Substitutions in a minibinder against a bacterial nucleotide pyrophosphohydrolase

The target, a bacterial nucleotide pyrophosphohydrolase, had this sequence: MTLEEYQKQVDNWAQTLEKPYWSPLSQMARLIEEVGELARIYNHKYGDKVKKPSESPDDIEDEMGDILFDLMCMANVEGVSLSKAMNKVINKSLTRDKDRFKKKTKD

The starting design was a 79-residue minibinder: GVLEEIDKINEAFMALPGTPDSTKALFESLYKIFRRFAELEEDPEEQKNIARHFRNLGYTFADMYGDEDEFEAILEALN

Backbone model:
Amino acid sequence: MTLEEYQKQVDNWAQTLEKPYWSPLSQMARLIEEVGELARIYNHKYGDKVKKPSESPDDIEDEMGDILFDLMCMANVEGVSLSKAMNKVINKSLTRDKDRFKKKTKD
Amino acid sequence: GVLEEIDKINEAFMALPGTPDSTKALFESLYKIFRRFAELEEDPEEQKNIARHFRNLGYTFADMYGDEDEFEAILEALN
């Protein structure tokens, strides 16, 4: 499934709700919270903080999925194609930095 | 109101003992952003959403850098 297909699937799901999308500022507030949750998971895995015994296992995939889902909601509201946006970023990295970084040697 | 709730969340986090100053500075910066979002938001339900997200962020930061139970106790005492 492509990024464009996922964006459409998110919009199809959102349209089943009484309010498909929250306001732009509320949506941004949710994104900031979700990034905070990802930071907490990283602190549990790589930092000094130990999970409480009563806490569910952290699932980094779920949290990354939540962040991506939130970005898809924002993109749908703004009329942004994430597929096109990602293509622009990849092309910029391949063109601007192609001689700056050591690439993996063959074999 | 909603703005007062956001102010109390920040106050409770700042009162946590043993949390690094750099963490408190970061949280205060986020507080200013969320407070501004809530000030600009005209829909009361969306204002409540913003406050809820900031409250959740407060618990998340308290878990990472402080004590989540102590944060909750301080926050309850302010209400």

The site lay along a helical stretch of the target from L25 to N43. L25, M28, A29 and I32 formed a hydrophobic patch, followed by a more charged surface bearing E33, E37 and R40. Target loops supplied K19, W22 and S23 at one end, and K49 and K52 at the other. The binder set helix 2 against the hydrophobic patch and ran helix 3 along the length of the site.

All structures and binding outcomes here were computed, with no affinity measurements behind them. Each round made substitutions in the best binder so far, called the reference, which at first was the starting design.

In round 1, the E46Q+L57V variant was predicted to engage the target less strongly than the reference did. Binder E46, on helix 3, had formed a salt bridge with target K19, packed against W22 and hydrogen-bonded to S26 and the backbone of S23. Binder L57 had only grazed target I32, E33 and G36. Losing the charge at 46 was a plausible cause, but the variant could not be placed reliably and the two substitutions were not separated.

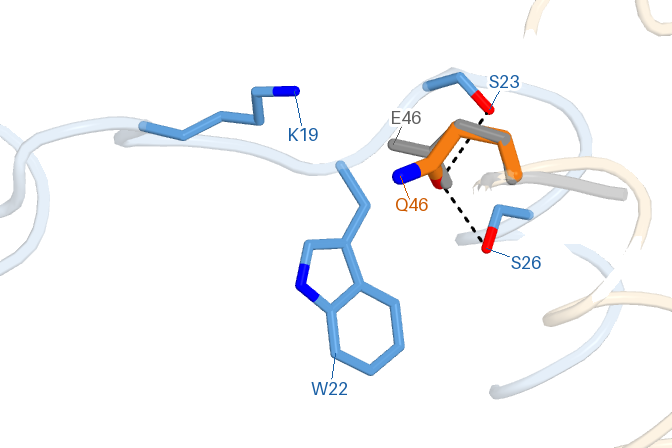
E46Q beside target K19, W22, S23 and S26, with the old side chain in gray, the new one in orange and target residues in blue. In every panel, a dashed line is a polar contact in that particular model; a bond that most other predictions lack is treated as absent in the text.

Versus the reference, the L57Y+T60H variant of round 2 was predicted to be the weaker binder. On helix 3, T60 had rested against target G36, E37 and R40 and hydrogen-bonded to E37, with L57 about a turn away. Both substitutions added bulk facing the target helix, so crowding was possible, though there was no dependable model of the complex to show it.

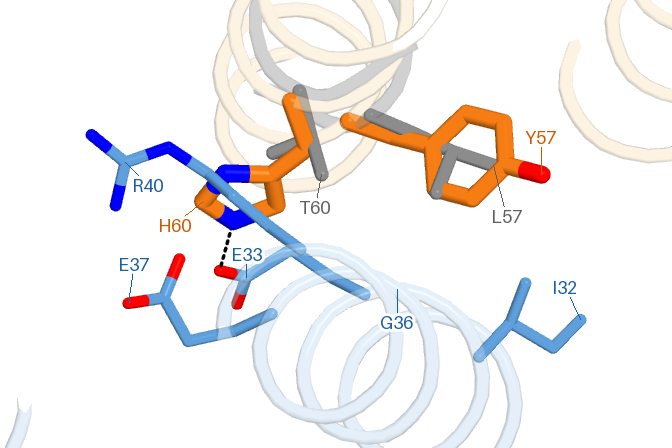
L57Y+T60H with target I32, E33, G36, E37 and R40.

When F34P was modeled in round 3, the complex was destabilized. The F34 ring, on binder helix 2, had covered target A29 and I32. The new binding geometry was uncertain, but proline offers much less hydrophobic surface and lacks the amide hydrogen a helix uses, and either could have mattered.

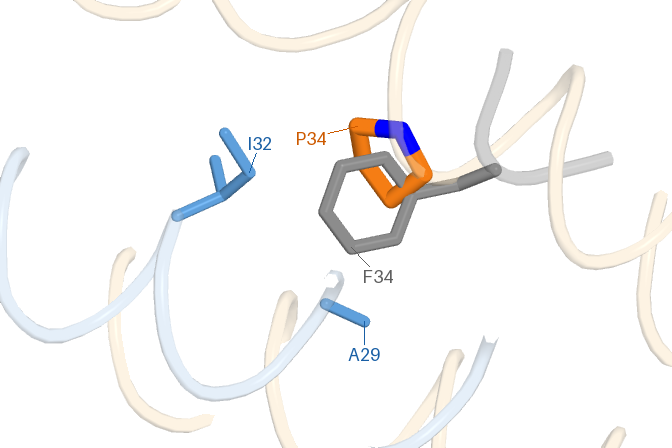
F34P with target A29 and I32.

Following F34N in round 4, predicted binding was greatly reduced, again without a trustworthy placement. A small polar amide is a poor partner for target A29 and I32. Since asparagine failed as well as proline, the loss of the hydrophobic ring seemed a better common explanation than backbone distortion.

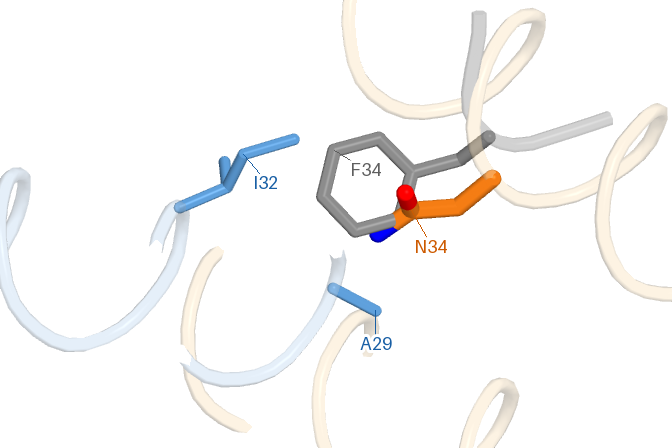
F34N with target A29 and I32.

In round 5, the E46D+T60R variant engaged the target far less strongly in the prediction than the reference did. Aspartate shortened the side chain that had reached target K19, S23 and S26, while arginine put a long cation where threonine had lain between target E37 and R40. Repulsion from R40 was conceivable, but the new contacts could not be established.

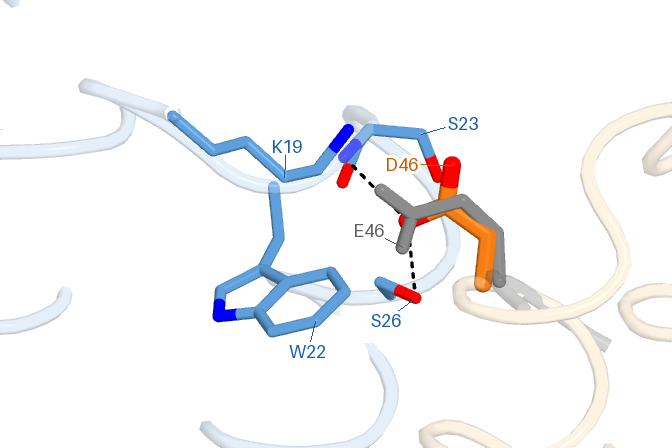
E46D with target K19, W22, S23 and S26.

Against the reference, the K48A variant of round 6 was computed to be the stronger binder, and it became the new reference. Neither lysine nor alanine at this helix 3 position kept a steady contact with the target. Nearby, binder E45 came to lie on target W22, and E46 added hydrogen bonding to S23 and S26. Binder H53 lost its packing on W22, and D69 its salt bridge to target K52. Alanine favors helices and may have steadied this end of helix 3, an indirect effect.

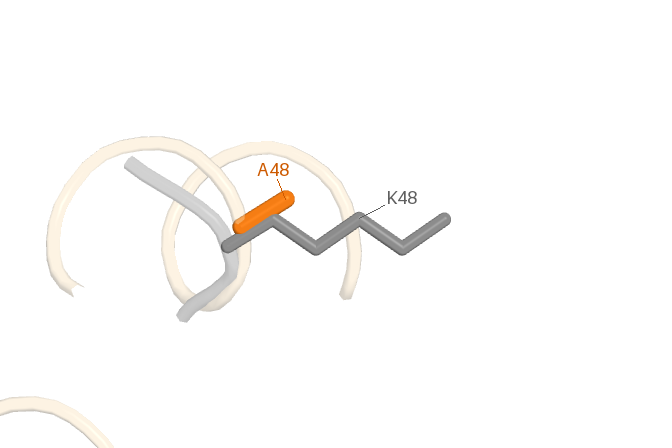
K48A, with no target residue near enough to draw.

Modeling F34A+A62G in round 7 strongly destabilized the complex and left its geometry unresolved. Alanine removed the ring that had covered target A29 and I32. Glycine, which tends to loosen helices, replaced a helix 3 residue that had just brushed target K49. The result agreed with the earlier losses at 34, although A62G may have contributed.

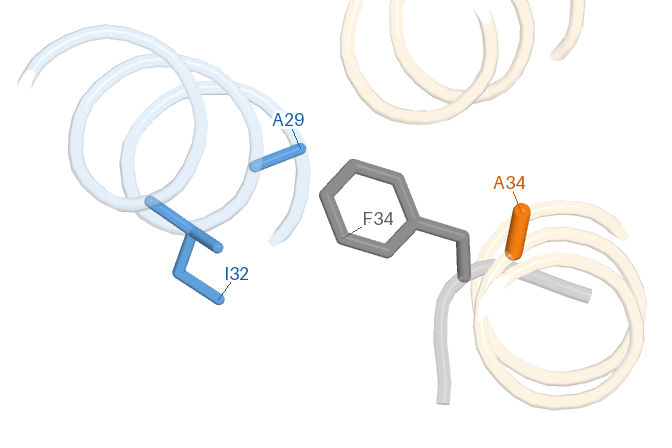
F34A with target A29 and I32.

Following Y59K in round 8, predicted binding was enhanced, and the substitution joined K48A in the reference. Position 59, on helix 3, had no persistent target contact before or after. Binder D63 gained a salt bridge to target K49 and lost its hydrogen bond to H44, binder M64 settled against target N43, and binder G66 lost its backbone hydrogen bond to K49. This end of the interface had rearranged, but the contacts did not reveal why lysine helped.

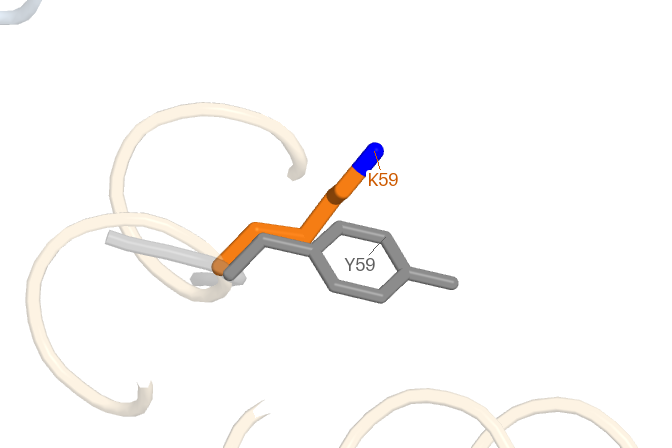
Y59K, with no target residue within drawing range.

In round 9, the T60H variant was predicted to engage the target about as strongly as the reference did, and it was not kept. Histidine retained threonine's hydrogen bond to target E37, added one to E33 and extended the packing to E33 and G36. Binder N56, however, lost its own hydrogen bond to E33, so the gain may have been largely an exchange of donors.

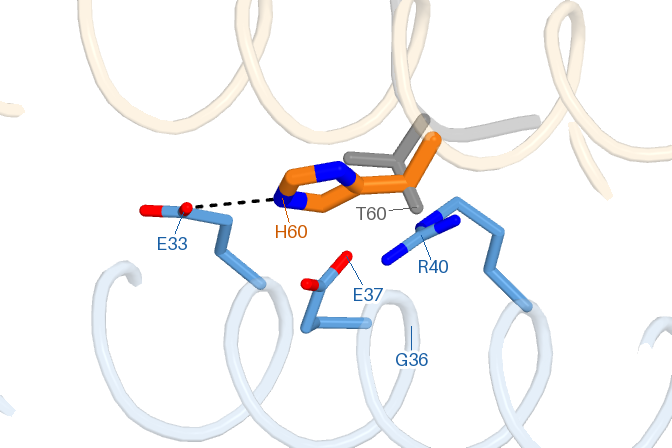
T60H with target E33, G36, E37 and R40.

Compared with the reference, the E46H+Y65F variant of round 10 was expected to be the weaker binder. H46 still lay against target W22, S23 and S26, but without glutamate's salt bridge or hydrogen bonds, and binder D43 paired with target K19 instead. Position 65, on helix 3, made no lasting target contact with either ring. The lost polar contacts at 46 were the likelier cause, though not an isolated one.

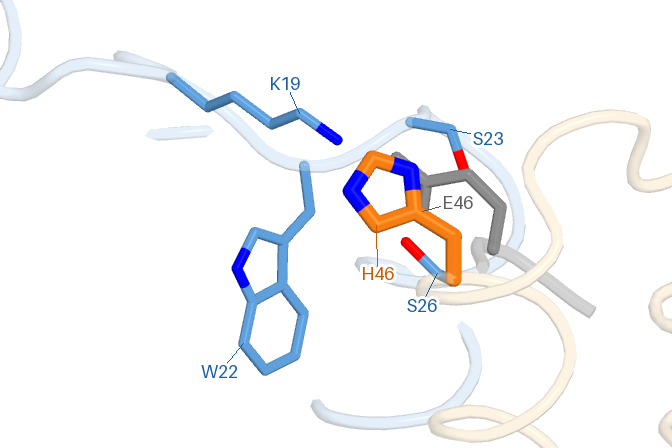
E46H with target K19, W22, S23 and S26.

When E46D was modeled alone in round 11, the stability of the complex was essentially unaffected, and the reference kept E46. Aspartate preserved the salt bridge to target K19 and the hydrogen bond to the S23 backbone, while giving up the W22 packing and the other serine hydrogen bonds. Binder D43 also paired with K19. A shorter acid apparently sufficed, which cast suspicion on T60R in round 5, although the reference had since changed.

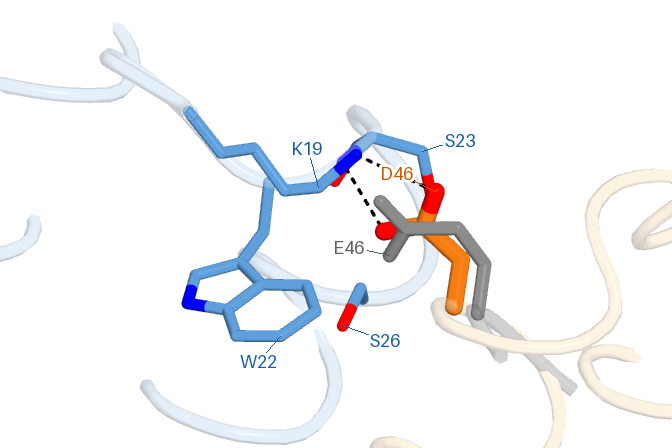
E46D with target K19, W22, S23 and S26.

After L57W in round 12, computed binding was sharply reduced. Leucine had made only glancing contact with target I32, E33 and G36, whereas tryptophan pressed against I32 and E33. The added contact did not explain the loss. Perhaps the indole was too large for the space between the helices.

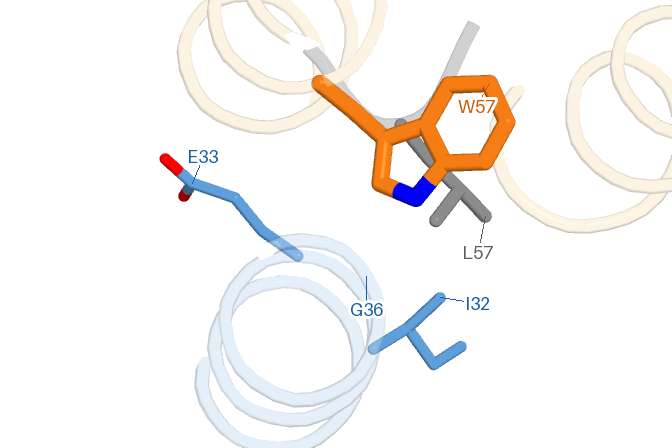
L57W with target I32, E33 and G36.

In round 13, the E46A variant was predicted to hold the target less strongly than the reference did. Alanine scarcely reached target S23 and S26 and made none of glutamate's polar contacts. Binder D43 again paired with target K19, evidently without making up the difference. Set beside the tolerated aspartate, this suggested that the carboxylate was what mattered at 46.

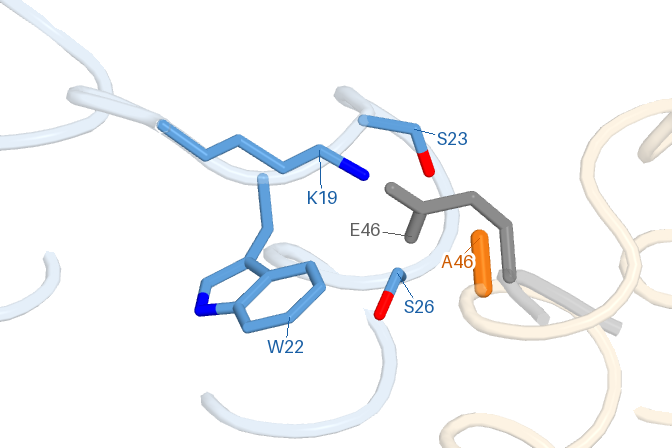
E46A with target K19, W22, S23 and S26.

Versus the reference, the A51L+T60H variant of round 14 was predicted to be the stronger binder, and both substitutions were carried forward. H60 again hydrogen-bonded to target E33 and E37 as binder N56 lost its bond, and binder L57 now packed against E33. Position 51, on helix 3, had no steady target contact as either residue. Because T60H alone had been neutral in this same reference, A51L appeared to make the difference, by itself or together with histidine, possibly through better packing within the binder.

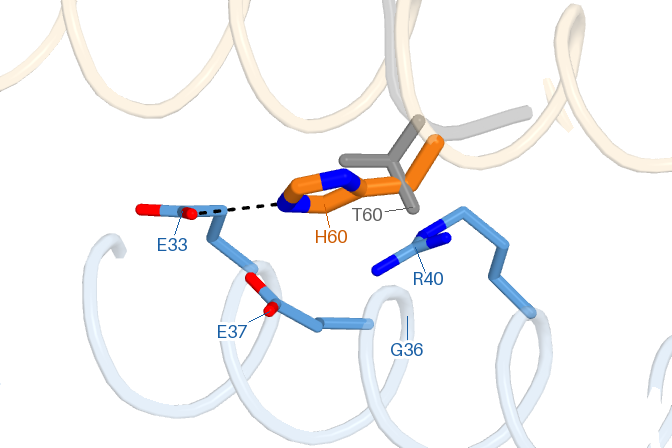
T60H with target E33, G36, E37 and R40.

When E41A+E45P was modeled in round 15, the complex was severely destabilized. In the binder loop before helix 3, alanine removed the hydrogen bond from E41 to target S23. Early in that helix, E45 had been salt-bridged to target K19 and packed on W22, whereas proline only skimmed W22. Both substitutions stripped contacts from the same target loop, and their shares could not be told apart.

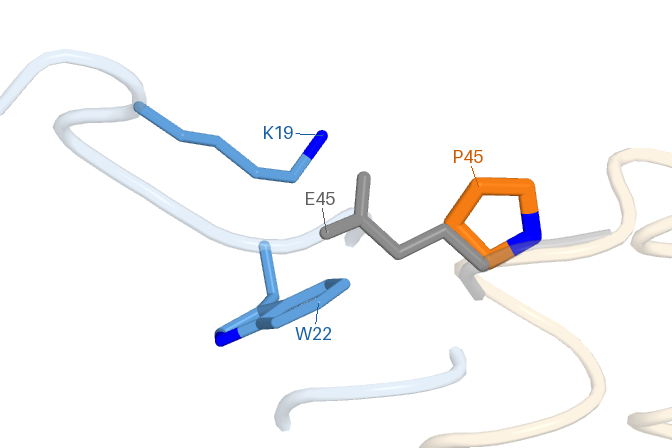
E45P with target K19 and W22.

Following G18E+H60S in round 16, predicted binding was much reduced. Serine kept the hydrogen bond to target E37 but lost the one to E33, along with histidine's packing from E33 to R40. Binder position 18, in a loop, had no stable target contact either way. The small side chain at 60 offered the visible explanation, but replacing a loop glycine could also have strained the fold.

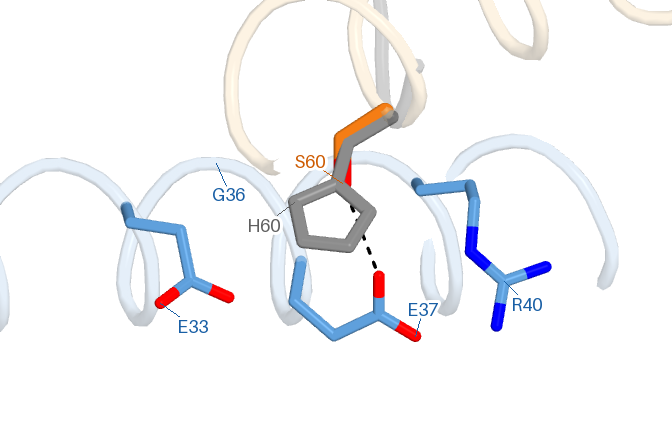
H60S with target E33, G36, E37 and R40.

In round 17, the F37M+F61D variant was computed to engage the target far less strongly than the reference did. On helix 2, methionine maintained the packing of F37 against target L25 and M28 and also reached A29. On helix 3, F61 had lightly touched target G36, and aspartate made no steady contact. Binder E45 also let go of target K19 and W22. A charge in place of a possibly buried ring at 61 may have disturbed the binder's core, though F37M could not be cleared.

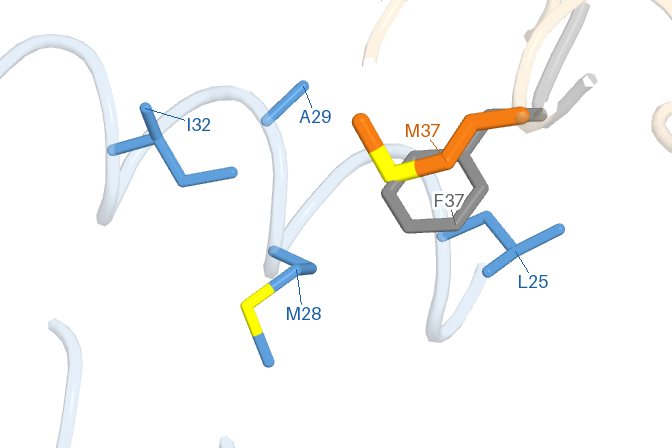
F37M with target L25, M28, A29 and I32.

Relative to the reference, the E41N variant of round 18 was predicted to be a much weaker binder. Asparagine still hydrogen-bonded to target S23, and binder F37 gained contact with target A29, but binder E45 lost its salt bridge to target K19. Less negative charge near that lysine may have mattered, although these modest changes did not fully account for so large a loss.

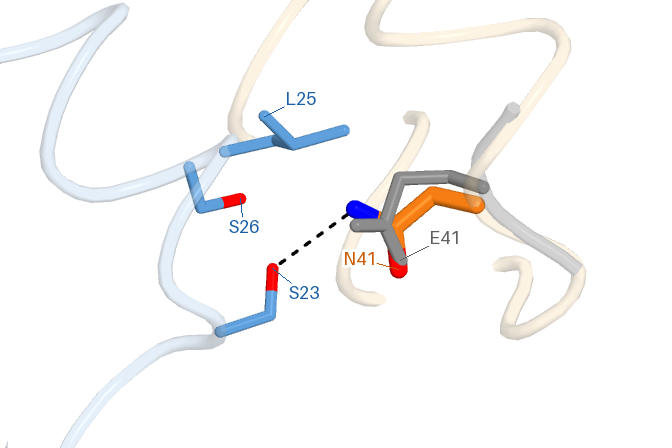
E41N with target S23, L25 and S26.

The best design was the round 14 variant, carrying K48A+A51L+Y59K+T60H. It was predicted to bind far better than the starting design, and its interface was modeled with confidence.

Its sequence was: GVLEEIDKINEAFMALPGTPDSTKALFESLYKIFRRFAELEEDPEEQANILRHFRNLGKHFADMYGDEDEFEAILEALN

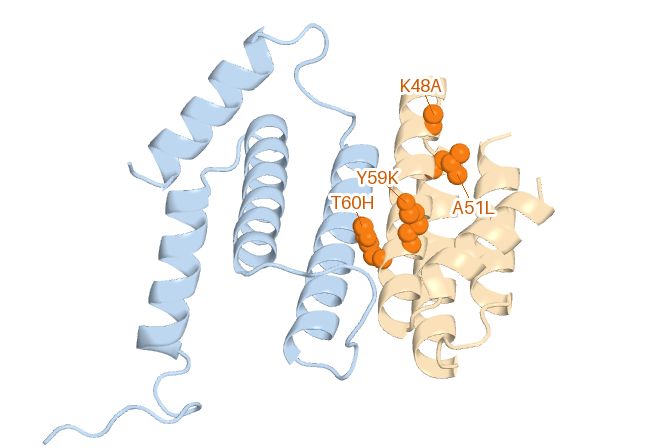
The whole final complex, with the target in pale blue, the binder in pale orange and the side chains that differ from the start as orange spheres.

Taken together, the predictions favored a binder that covered the target's hydrophobic patch with F34, F37, L40 and I50, and every variant lacking the ring at 34 fared worse. Facing target K19, W22 and S23, they favored acidic side chains: glutamate or aspartate at 46, glutamate at 41 and, less certainly, glutamate at 45. Farther along helix 3, H53 and H60 supplied hydrogen bonds to the target's acidic E33 and E37 surface, with threonine about as good at 60 when compared directly. Binder D63 paired with target R40, and M64 lay against A39, R40 and N43, though neither was varied.

The predictions argued against tryptophan at 57, where leucine was retained, and against neutral residues at 41 or 46. Arginine or serine at 60, proline at 45 and aspartate at 61 were also suspect, but were seen only in paired substitutions. Every predicted gain involved a helix 3 position with no steady target contact, namely alanine at 48, lysine at 59 or leucine at 51, so the favored course was to preserve the chemistry of the contacting face while adjusting the rest of the helix that carried it.